# Redesigning a minibinder for a Rubinisphaera response regulator

The target is a response regulator receiver protein from Rubinisphaera, and the sequence used here may be just one domain of it. Receiver domains typically act as phosphorylation-controlled switches in bacterial signalling.

Target sequence: MARILIVDDEPIYRRCLEHALSRHGYEVDLADAPASAVESVLRSNPDLMICDWCLGAGVTGLDVRNALADVSLKSIAITGMTDLSLLEQASDAFDSLLFKPFTIEQLLKLVDSMLAEGSNKIADNVIVESTGTTE

The binder is an 89-residue minibinder that starts as: GLKGSLKRKFKDKNGNIVEADVDIEETDEIDIFDVDIDLEITDKDGNITYESYSKRIDFDELVYDVFGQAEYIERVRSSGSYRVSPYSR

Computed backbone of the complex, before any changes:
Amino acid sequence: MARILIVDDEPIYRRCLEHALSRHGYEVDLADAPASAVESVLRSNPDLMICDWCLGAGVTGLDVRNALADVSLKSIAITGMTDLSLLEQASDAFDSLLFKPFTIEQLLKLVDSMLAEGSNKIADNVIVESTGTTE
Amino acid sequence: GLKGSLKRKFKDKNGNIVEADVDIEETDEIDIFDVDIDLEITDKDGNITYESYSKRIDFDELVYDVFGQAEYIERVRSSGSYRVSPYSR
């Protein structure tokens, strides 16, 4: 059973993401800051991290990613991005981006795709995420 | 239950500046939340008025529509059916 770490400083968003992912069959750990994210990774070794880009008080997902620089961990950044330079930073630091607003279906499809990618897949799983024109 | 609050500032269709405080609280019903919206509305002359709304929403709507969406707040204002001010009665 795959384990997902959620990093978000807004309790309601953490609750929403936890609920959606748990009902879909994932185990979920929660963190609200870089230090608690590191602690959770060391404790449970999650298969995927989902991290809101803005974590309050000038803290961003980059701070979380830098704190986990030595850890191989698939990652999604959640963002309401309006600035191209910030988009480049998030895109460089995380494996995928999920833009606000999104549906629960969009969240689950991305999560399922990324976790399938890591189990036995070869490089074509990157293409699955970007090819949706016929469906 | 779970609580949260958000702040949003935007310009409405009449050119007014709207500052919104959105408070969210989980109800006793699973996946059902109470959303309270308090607005401070400043018109172009600098006059300030206040509006308050309360709505009950499900989990899917909470994830998609409430946070970060000025359009959602405008829909709640336009409906009028969620207004909680006794004065408006």
């Amino acid at each position: 059973m795959a384990r997902i770490l959620i990093v978000d400083d807004e309790p309601i968003y953490r609750r929403c993401l936890e609920h959606a992912l748990s009902r879909h069959g994932y185990e979920v750990d929660l963190a609200d800051a870089p230090a608690s994210a590191v602690e959770s990774v060391l404790r449970s070794n999650p298969d995927l991290m989902i991290c809101d880009w803005c974590l309050g008080a000038g803290v961003t997902g980059l701070d979380v990613r830098n704190a986990l620089a030595d850890v191989s961990l698939k990652s999604i950044a959640i963002t309401g991005m309006t600035d191209l330079s910030l988009l480049e930073q998030a895109s460089d630091a995380f494996d995928s981006l999920l833009f606000k607003p999104f549906t629960i279906e969009q969240l689950l499809k991305l999560v399922d795709s990324m976790l399938a990618e890591g189990s036995n897949k070869i490089a074509d799983n990157v293409i699955v995420e970007s090819t949706g024109t016929t469906e | 239950g779970l609580k949260g609050s958000l702040k949003r500032k935007f310009k409405d269709k009449n050119g007014n500046i709207v500052e919104a405080d959105v408070d969210i609280e989980e109800t006793d019903e699973i996946d059902i939340f109470d959303v309270d919206i308090d607005l401070e509305i400043t018109d172009k002359d600098g006059n300030i008025t206040y509006e308050s709304y309360s709505k009950r929403i499900d989990f899917d709507e909470l994830v998609y529509d409430v946070f970060g969406q000025a359009e959602y707040i405008e829909r709640v204002r336009s409906s009028g059916s969620y207004r909680v001010s006794p004065y408006s009665r």

The site on the target combines a helical stretch (Pro11, Ile12, Tyr13, Arg15, Cys16, Leu17, His19 and Arg23) with a loop running from Lys100 to Thr103 and the helical Ile104 just beyond it. All structures and binding outcomes described here are computed, not measured.

Each round makes one or more replacements in the binder and compares the variant with the parent sequence, meaning the best design so far. The first parent is the starting design, which has no reliable predicted position on the target.

## Round 1: Lys3→Tyr, Leu6→His, Leu62→Gln and Val63→Asn

Together, these replacements are predicted to diminish binding. Positions 3 and 6 lie in the binder's first strand, and 62 and 63 in its first helix. Three aliphatic side chains become polar, which could remove surface useful for packing. Neither design docks convincingly, however, so contacts cannot confirm this.

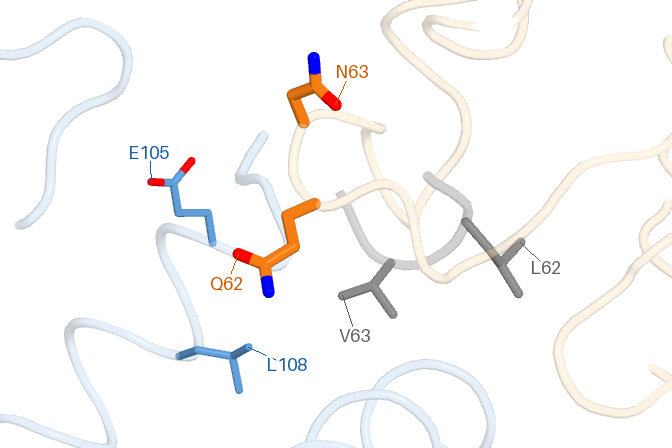
Val63→Asn and Leu62→Gln with target Glu105 and Leu108, the old binder overlaid on the new pose; in the close-ups, old side chains are gray, new ones orange and target residues blue. Dashes in these pictures mark polar contacts in a single prediction; the text goes by what most predictions agree on, which may be fewer bonds.

## Round 2: Ile24→Thr and Leu62→Glu

The modelled interaction gets weaker with this pair. Position 24, in the second strand, becomes smaller and more polar, while helix position 62 takes on a negative charge. Lost hydrophobic surface is again a plausible cause, but the binder's placement is too uncertain to implicate either replacement.

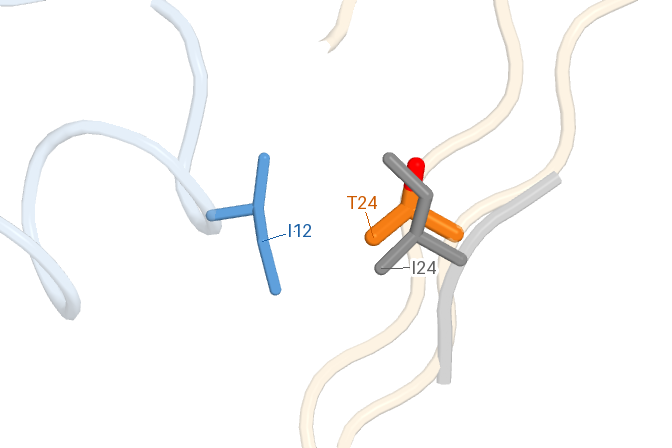
Ile24→Thr, shown with target Ile12.

## Round 3: Leu2→Glu, Phe59→Leu, Tyr64→Arg and Phe67→Trp

Predicted binding stays about the same. The variant adds charges at loop position 2 and helix position 64, shrinks helix residue 59 and enlarges the aromatic ring at loop position 67. It still finds no dependable pose. Helpful and harmful effects can cancel in such a group, so none of the four is shown to be neutral.

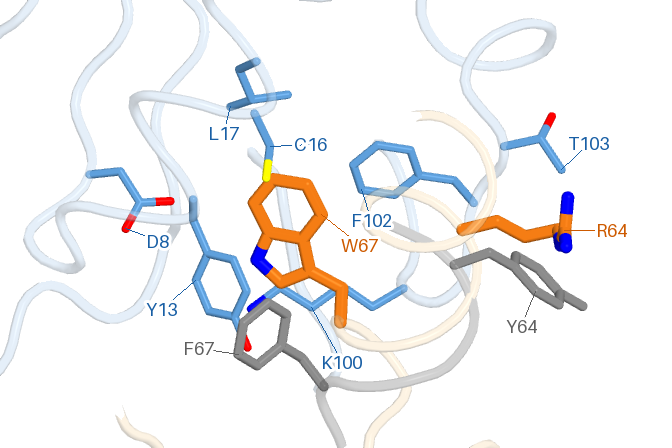
Phe67→Trp and Tyr64→Arg, shown with target Asp8, Tyr13, Cys16, Leu17, Lys100, Phe102 and Thr103.

## Round 4: Phe59→Lys

With lysine at position 59, the modelled interface deteriorates. A flexible, positively charged chain takes the place of an aromatic ring on the helix. The charge may be unwelcome at a site containing Arg15 and Arg23, though without a trustworthy pose this is only an inference.

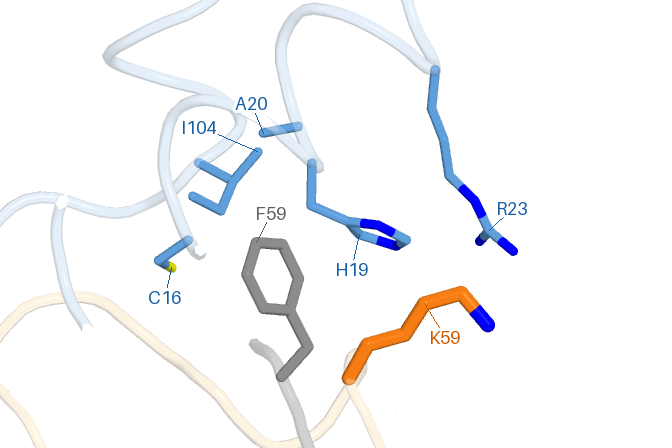
Phe59→Lys, shown with target Cys16, His19, Ala20, Arg23 and Ile104.

## Round 5: Leu2→Val and Ile24→Leu

These two replacements are predicted to diminish binding. Both keep the side chain hydrophobic, shortening it at position 2 and moving its branch point at position 24. The docking remains unresolved, and no contacts explain the decline.

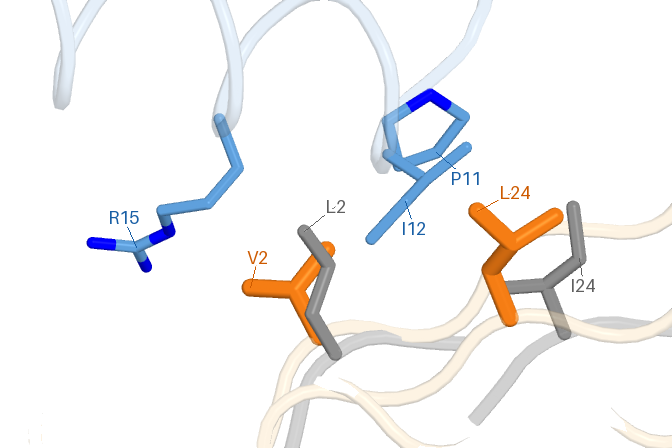
Leu2→Val and Ile24→Leu, shown with target Pro11, Ile12 and Arg15.

## Round 6: Leu2→Tyr and Lys3→Val

Here the modelled interaction gets weaker. The variant puts a bulky ring in the N-terminal loop and removes a positive charge from the adjoining strand. With no settled pose, the cause is unclear, and the starting design remains the parent sequence.

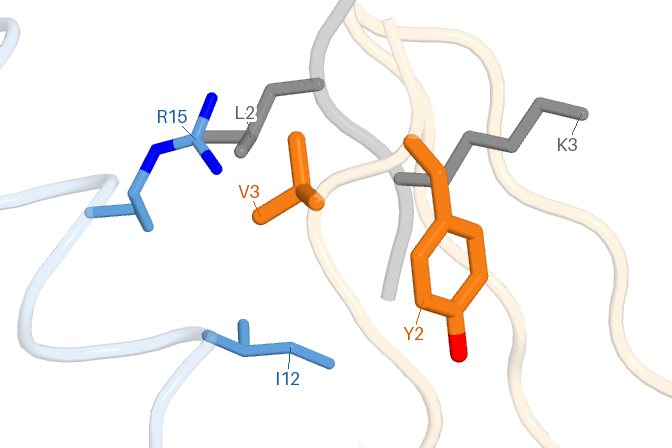
Lys3→Val and Leu2→Tyr with target Ile12 and Arg15, the old binder overlaid on the new pose.

## Round 7: Leu2→Met

Methionine at position 2 is predicted to boost binding. The binder now takes up a defined position, with Met2 resting against target Ile12 and Arg15. Methionine is longer and more flexible than leucine, which may help it fit between a branched hydrophobic residue and the hydrocarbon stem of an arginine. This variant becomes the parent sequence.

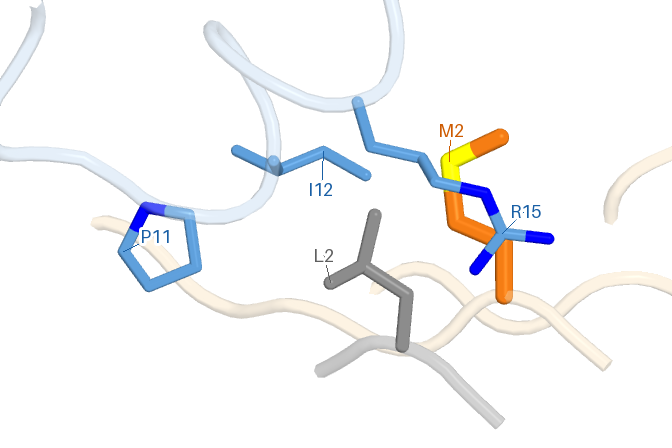
Leu2→Met, shown with target Pro11, Ile12 and Arg15.

## Round 8: Phe59→Leu

The modelled interface improves when this replacement is made alone. Phe59 lay against target Cys16, His19, Ala20 and Ile104, whereas Leu59 meets Arg15 and His19, and the whole binder shifts.

Binder Asp31 gives up a hydrogen bond to target His19 and a salt bridge to Arg23, pairing with Arg15 instead. Binder Asp60 now hydrogen-bonds to His19, and Met2 reaches target Pro11, while Val63 loses touch with target Phe102. The smaller side chain seems to allow a better overall seating, even though it covers less of the target itself. Leu59 is carried forward.

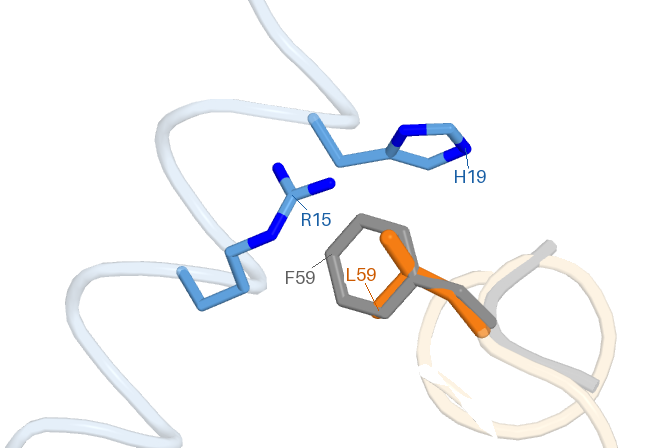
Phe59→Leu with target Arg15 and His19, the old binder overlaid on the new pose.

## Round 9: Val63→Ala

The modelled interaction is essentially unchanged. Val63 contacts target Cys16, His19 and Ile104 from the binder's helix, and alanine keeps only Cys16. Either the lost contacts contribute little, or alanine's preference for helices offsets them. The parent sequence retains valine.

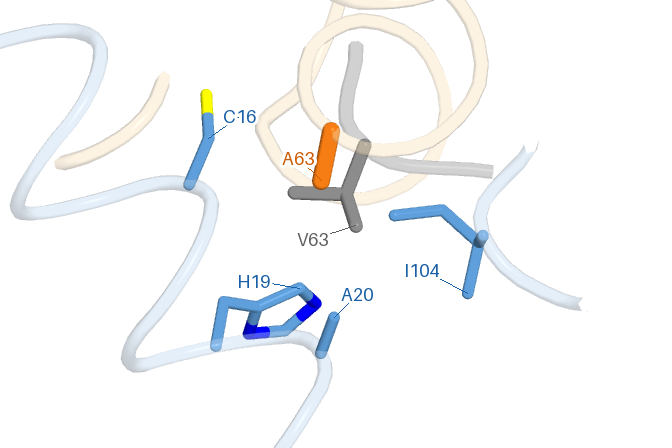
Val63→Ala, shown with target Cys16, His19, Ala20 and Ile104.

## Round 10: Asp21→Asn and Gly68→Asn

This pair makes the modelled interaction stronger. Position 21, in the second strand, has no persistent contact with the target before or after. At loop position 68, glycine had none either, and asparagine just grazes target Thr103. Elsewhere, binder Leu62 gains contact with target Ile12.

These modest changes do not clearly explain the gain. Asparagine might restrict a flexible loop, but the two replacements are not tested separately. Both enter the parent sequence.

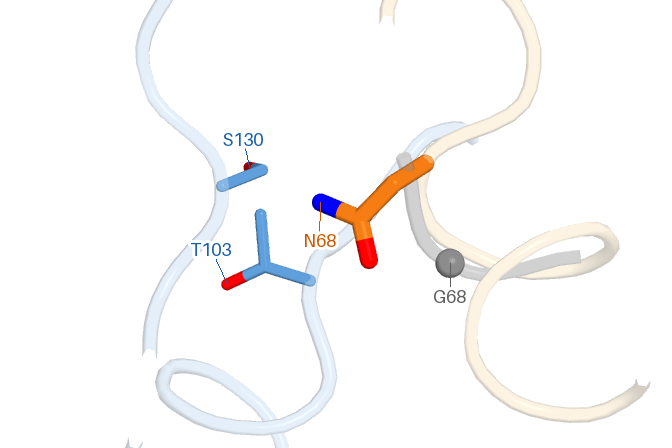
Gly68→Asn with target Thr103 and Ser130, the old binder overlaid on the new pose.

## Round 11: Met2→Leu

Returning to leucine leaves predicted binding about level. Met2 touches target Pro11, Ile12 and Arg15, while Leu2 holds on to Arg15 alone. Methionine's advantage in round 7 evidently depends on context, perhaps mattering less once other residues steady the pose. Met2 stays in the parent sequence.

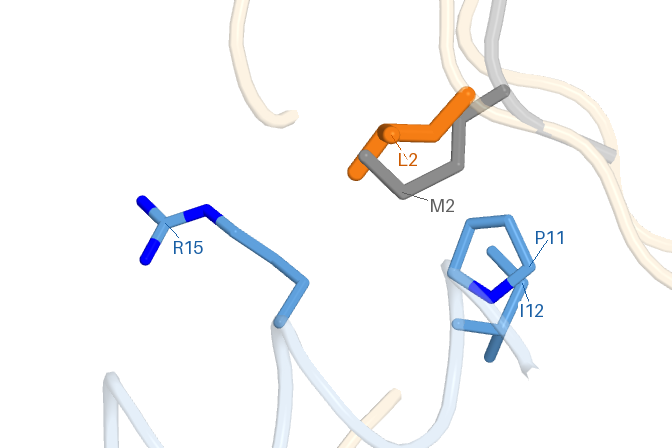
Met2→Leu, shown with target Pro11, Ile12 and Arg15.

## Round 12: Met2→Leu, Leu6→Met, Val63→Ala and Tyr64→Lys

In combination, these replacements are predicted to boost binding. As before, Leu2 keeps only target Arg15 and Ala63 only Cys16. Leu6 had no lasting contact, but Met6 extends from the first strand to target Ile12 and Tyr13. Lys64 brushes Thr103 and Ile104, where tyrosine made no consistent contact.

The binder shifts again. Its Phe67 leaves target Ile104, settles against Lys100 and forms a backbone-to-backbone hydrogen bond with Phe102, while Asn68 meets Pro101. Binder Leu62 loses its contact with Ile12.

Because Leu2 and Ala63 each changed little alone, Met6 and Lys64 are tempting explanations, but neither is isolated and the four may act together. All are carried forward.

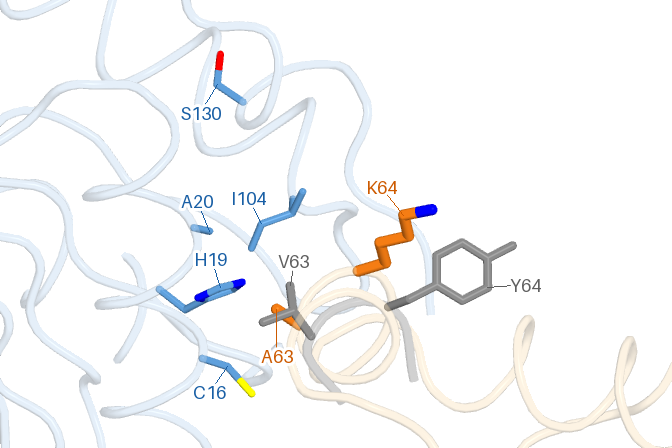
Val63→Ala and Tyr64→Lys, shown with target Cys16, His19, Ala20, Ile104 and Ser130.

## Round 13: Lys3→Ser, Met6→Leu, Ile30→Pro and Ala63→Val

With these four, the modelled interface deteriorates. Lys3 only skimmed target Ile12, and Ser3 skims Glu10 and Ile12. Leu6 keeps Tyr13 but trades Ile12 for Glu10, a poorer partner for a hydrophobic side chain. Loop position 30 stays out of steady contact, although proline could alter the backbone there. Val63 regains His19 and Ile104 alongside Cys16.

Meanwhile, binder Phe33 loses target Ile12, and Phe67 loses Lys100. Looser packing around Ile12 may outweigh what valine recovers, but no single replacement can be blamed. The parent sequence stands.

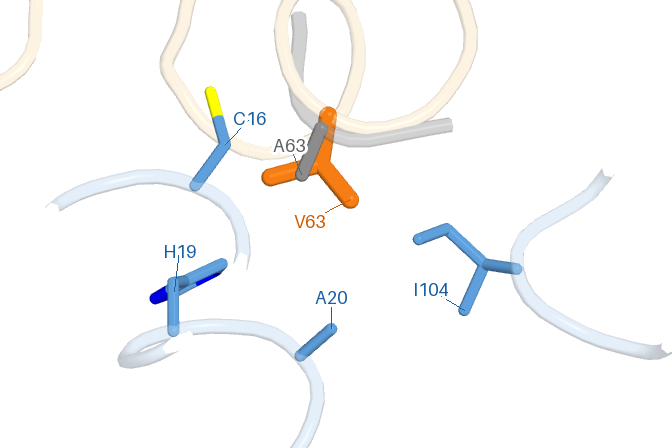
Ala63→Val, shown with target Cys16, His19, Ala20 and Ile104.

## Round 14: Leu59→Thr

The modelled interaction gets much weaker. Leu59 spans target Arg15 and His19, but the shorter threonine reaches only His19. A new salt bridge from binder Glu26 to Arg15 does not make up the difference. Threonine is also more polar and less suited to a helix. Taken with the phenylalanine and lysine results, this suggests that position 59 favors a medium-sized, nonpolar side chain, and leucine stays.

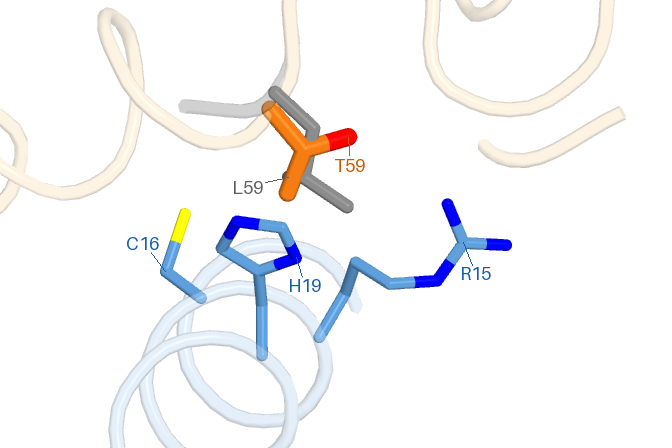
Leu59→Thr, shown with target Arg15, Cys16 and His19.

## Round 15: Leu2→Arg

Arginine at position 2 is predicted to diminish binding sharply. Leu2 lies against target Arg15, whereas Arg2 makes no stable contact with the target. Repulsion between the two positive charges, along with the lost packing, is a likely reason. The replacement is not kept.

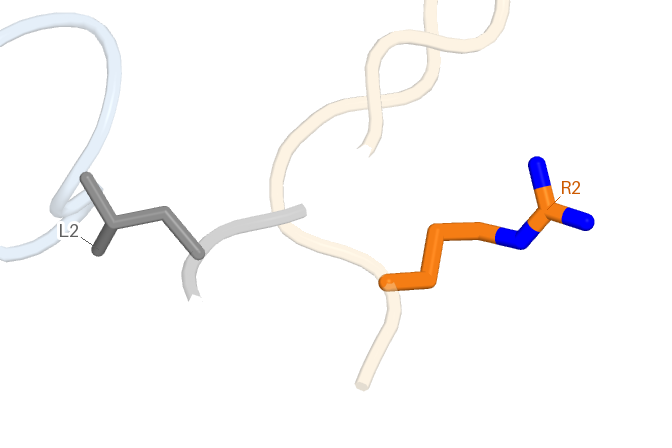
Leu2→Arg, with the old binder overlaid on the new pose and no target residue near enough to draw.

## Round 16: Phe33→Leu and Asp60→Asn

The modelled interface deteriorates severely, and the binder no longer has a reliable pose. In the parent sequence, Phe33 in the third strand presses against target Ile12, while helix residue Asp60 hydrogen-bonds to His19 and forms a salt bridge with Arg23. Leucine offers less surface than the ring, and neutral asparagine cannot form that salt bridge. Either loss, or both, could account for the result.

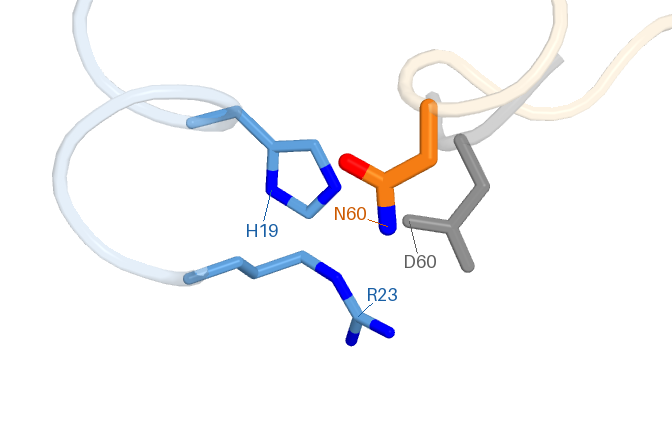
Asp60→Asn with target His19 and Arg23, the variant overlaid on the earlier design's pose.

## The resulting design

The best design overall comes from round 12. Its predicted binding is far stronger than that of the start, and its interface is modelled with confidence. It carries Leu6→Met, Asp21→Asn, Phe59→Leu, Val63→Ala, Tyr64→Lys and Gly68→Asn, with position 2 back at its original leucine.

Final sequence: GLKGSMKRKFKDKNGNIVEANVDIEETDEIDIFDVDIDLEITDKDGNITYESYSKRIDLDELAKDVFNQAEYIERVRSSGSYRVSPYSR

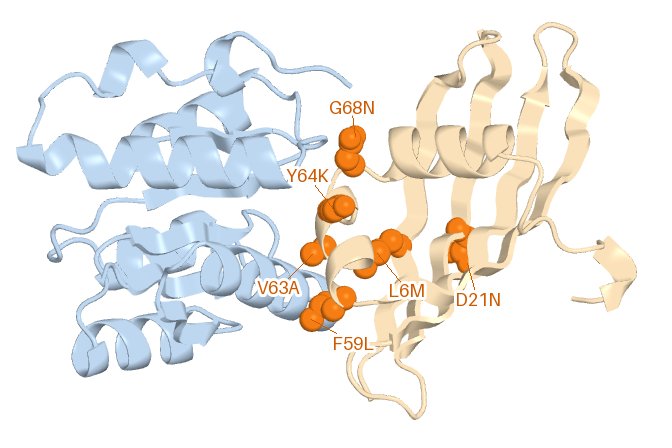
The whole final complex, with the target in pale blue, the binder in pale orange and side chains that differ from the start as orange spheres.

## What this target wants from a binder

The predictions favor hydrophobic cover along the target's helical stretch. Binder Met6, Ile24 and Phe33 gather around Ile12, Leu62 and Ala63 meet Cys16, and Val66 bridges Tyr13 and Cys16. Position 63 can be small, since alanine and valine fare similarly. At the target's loop, the aromatic binder residue Phe67 contacts Lys100 and Phe102 as well as helical Tyr13 and Leu17, and adds a backbone hydrogen bond to Phe102, with Asn68 beside it on Pro101.

The target's arginines appear to suit both nonpolar packing and acidic partners. Binder Asp31 pairs with Arg15, and Asp60 with Arg23 and His19, although neither acid is tested alone. The clearest preferences are leucine at binder position 59, against Arg15 and His19, and leucine or methionine at position 2, against Arg15.

The predictions argue against positive charge at binder positions 2 and 59, against a short polar residue at 59, and against giving up the Phe33 ring and the Asp60 charge together.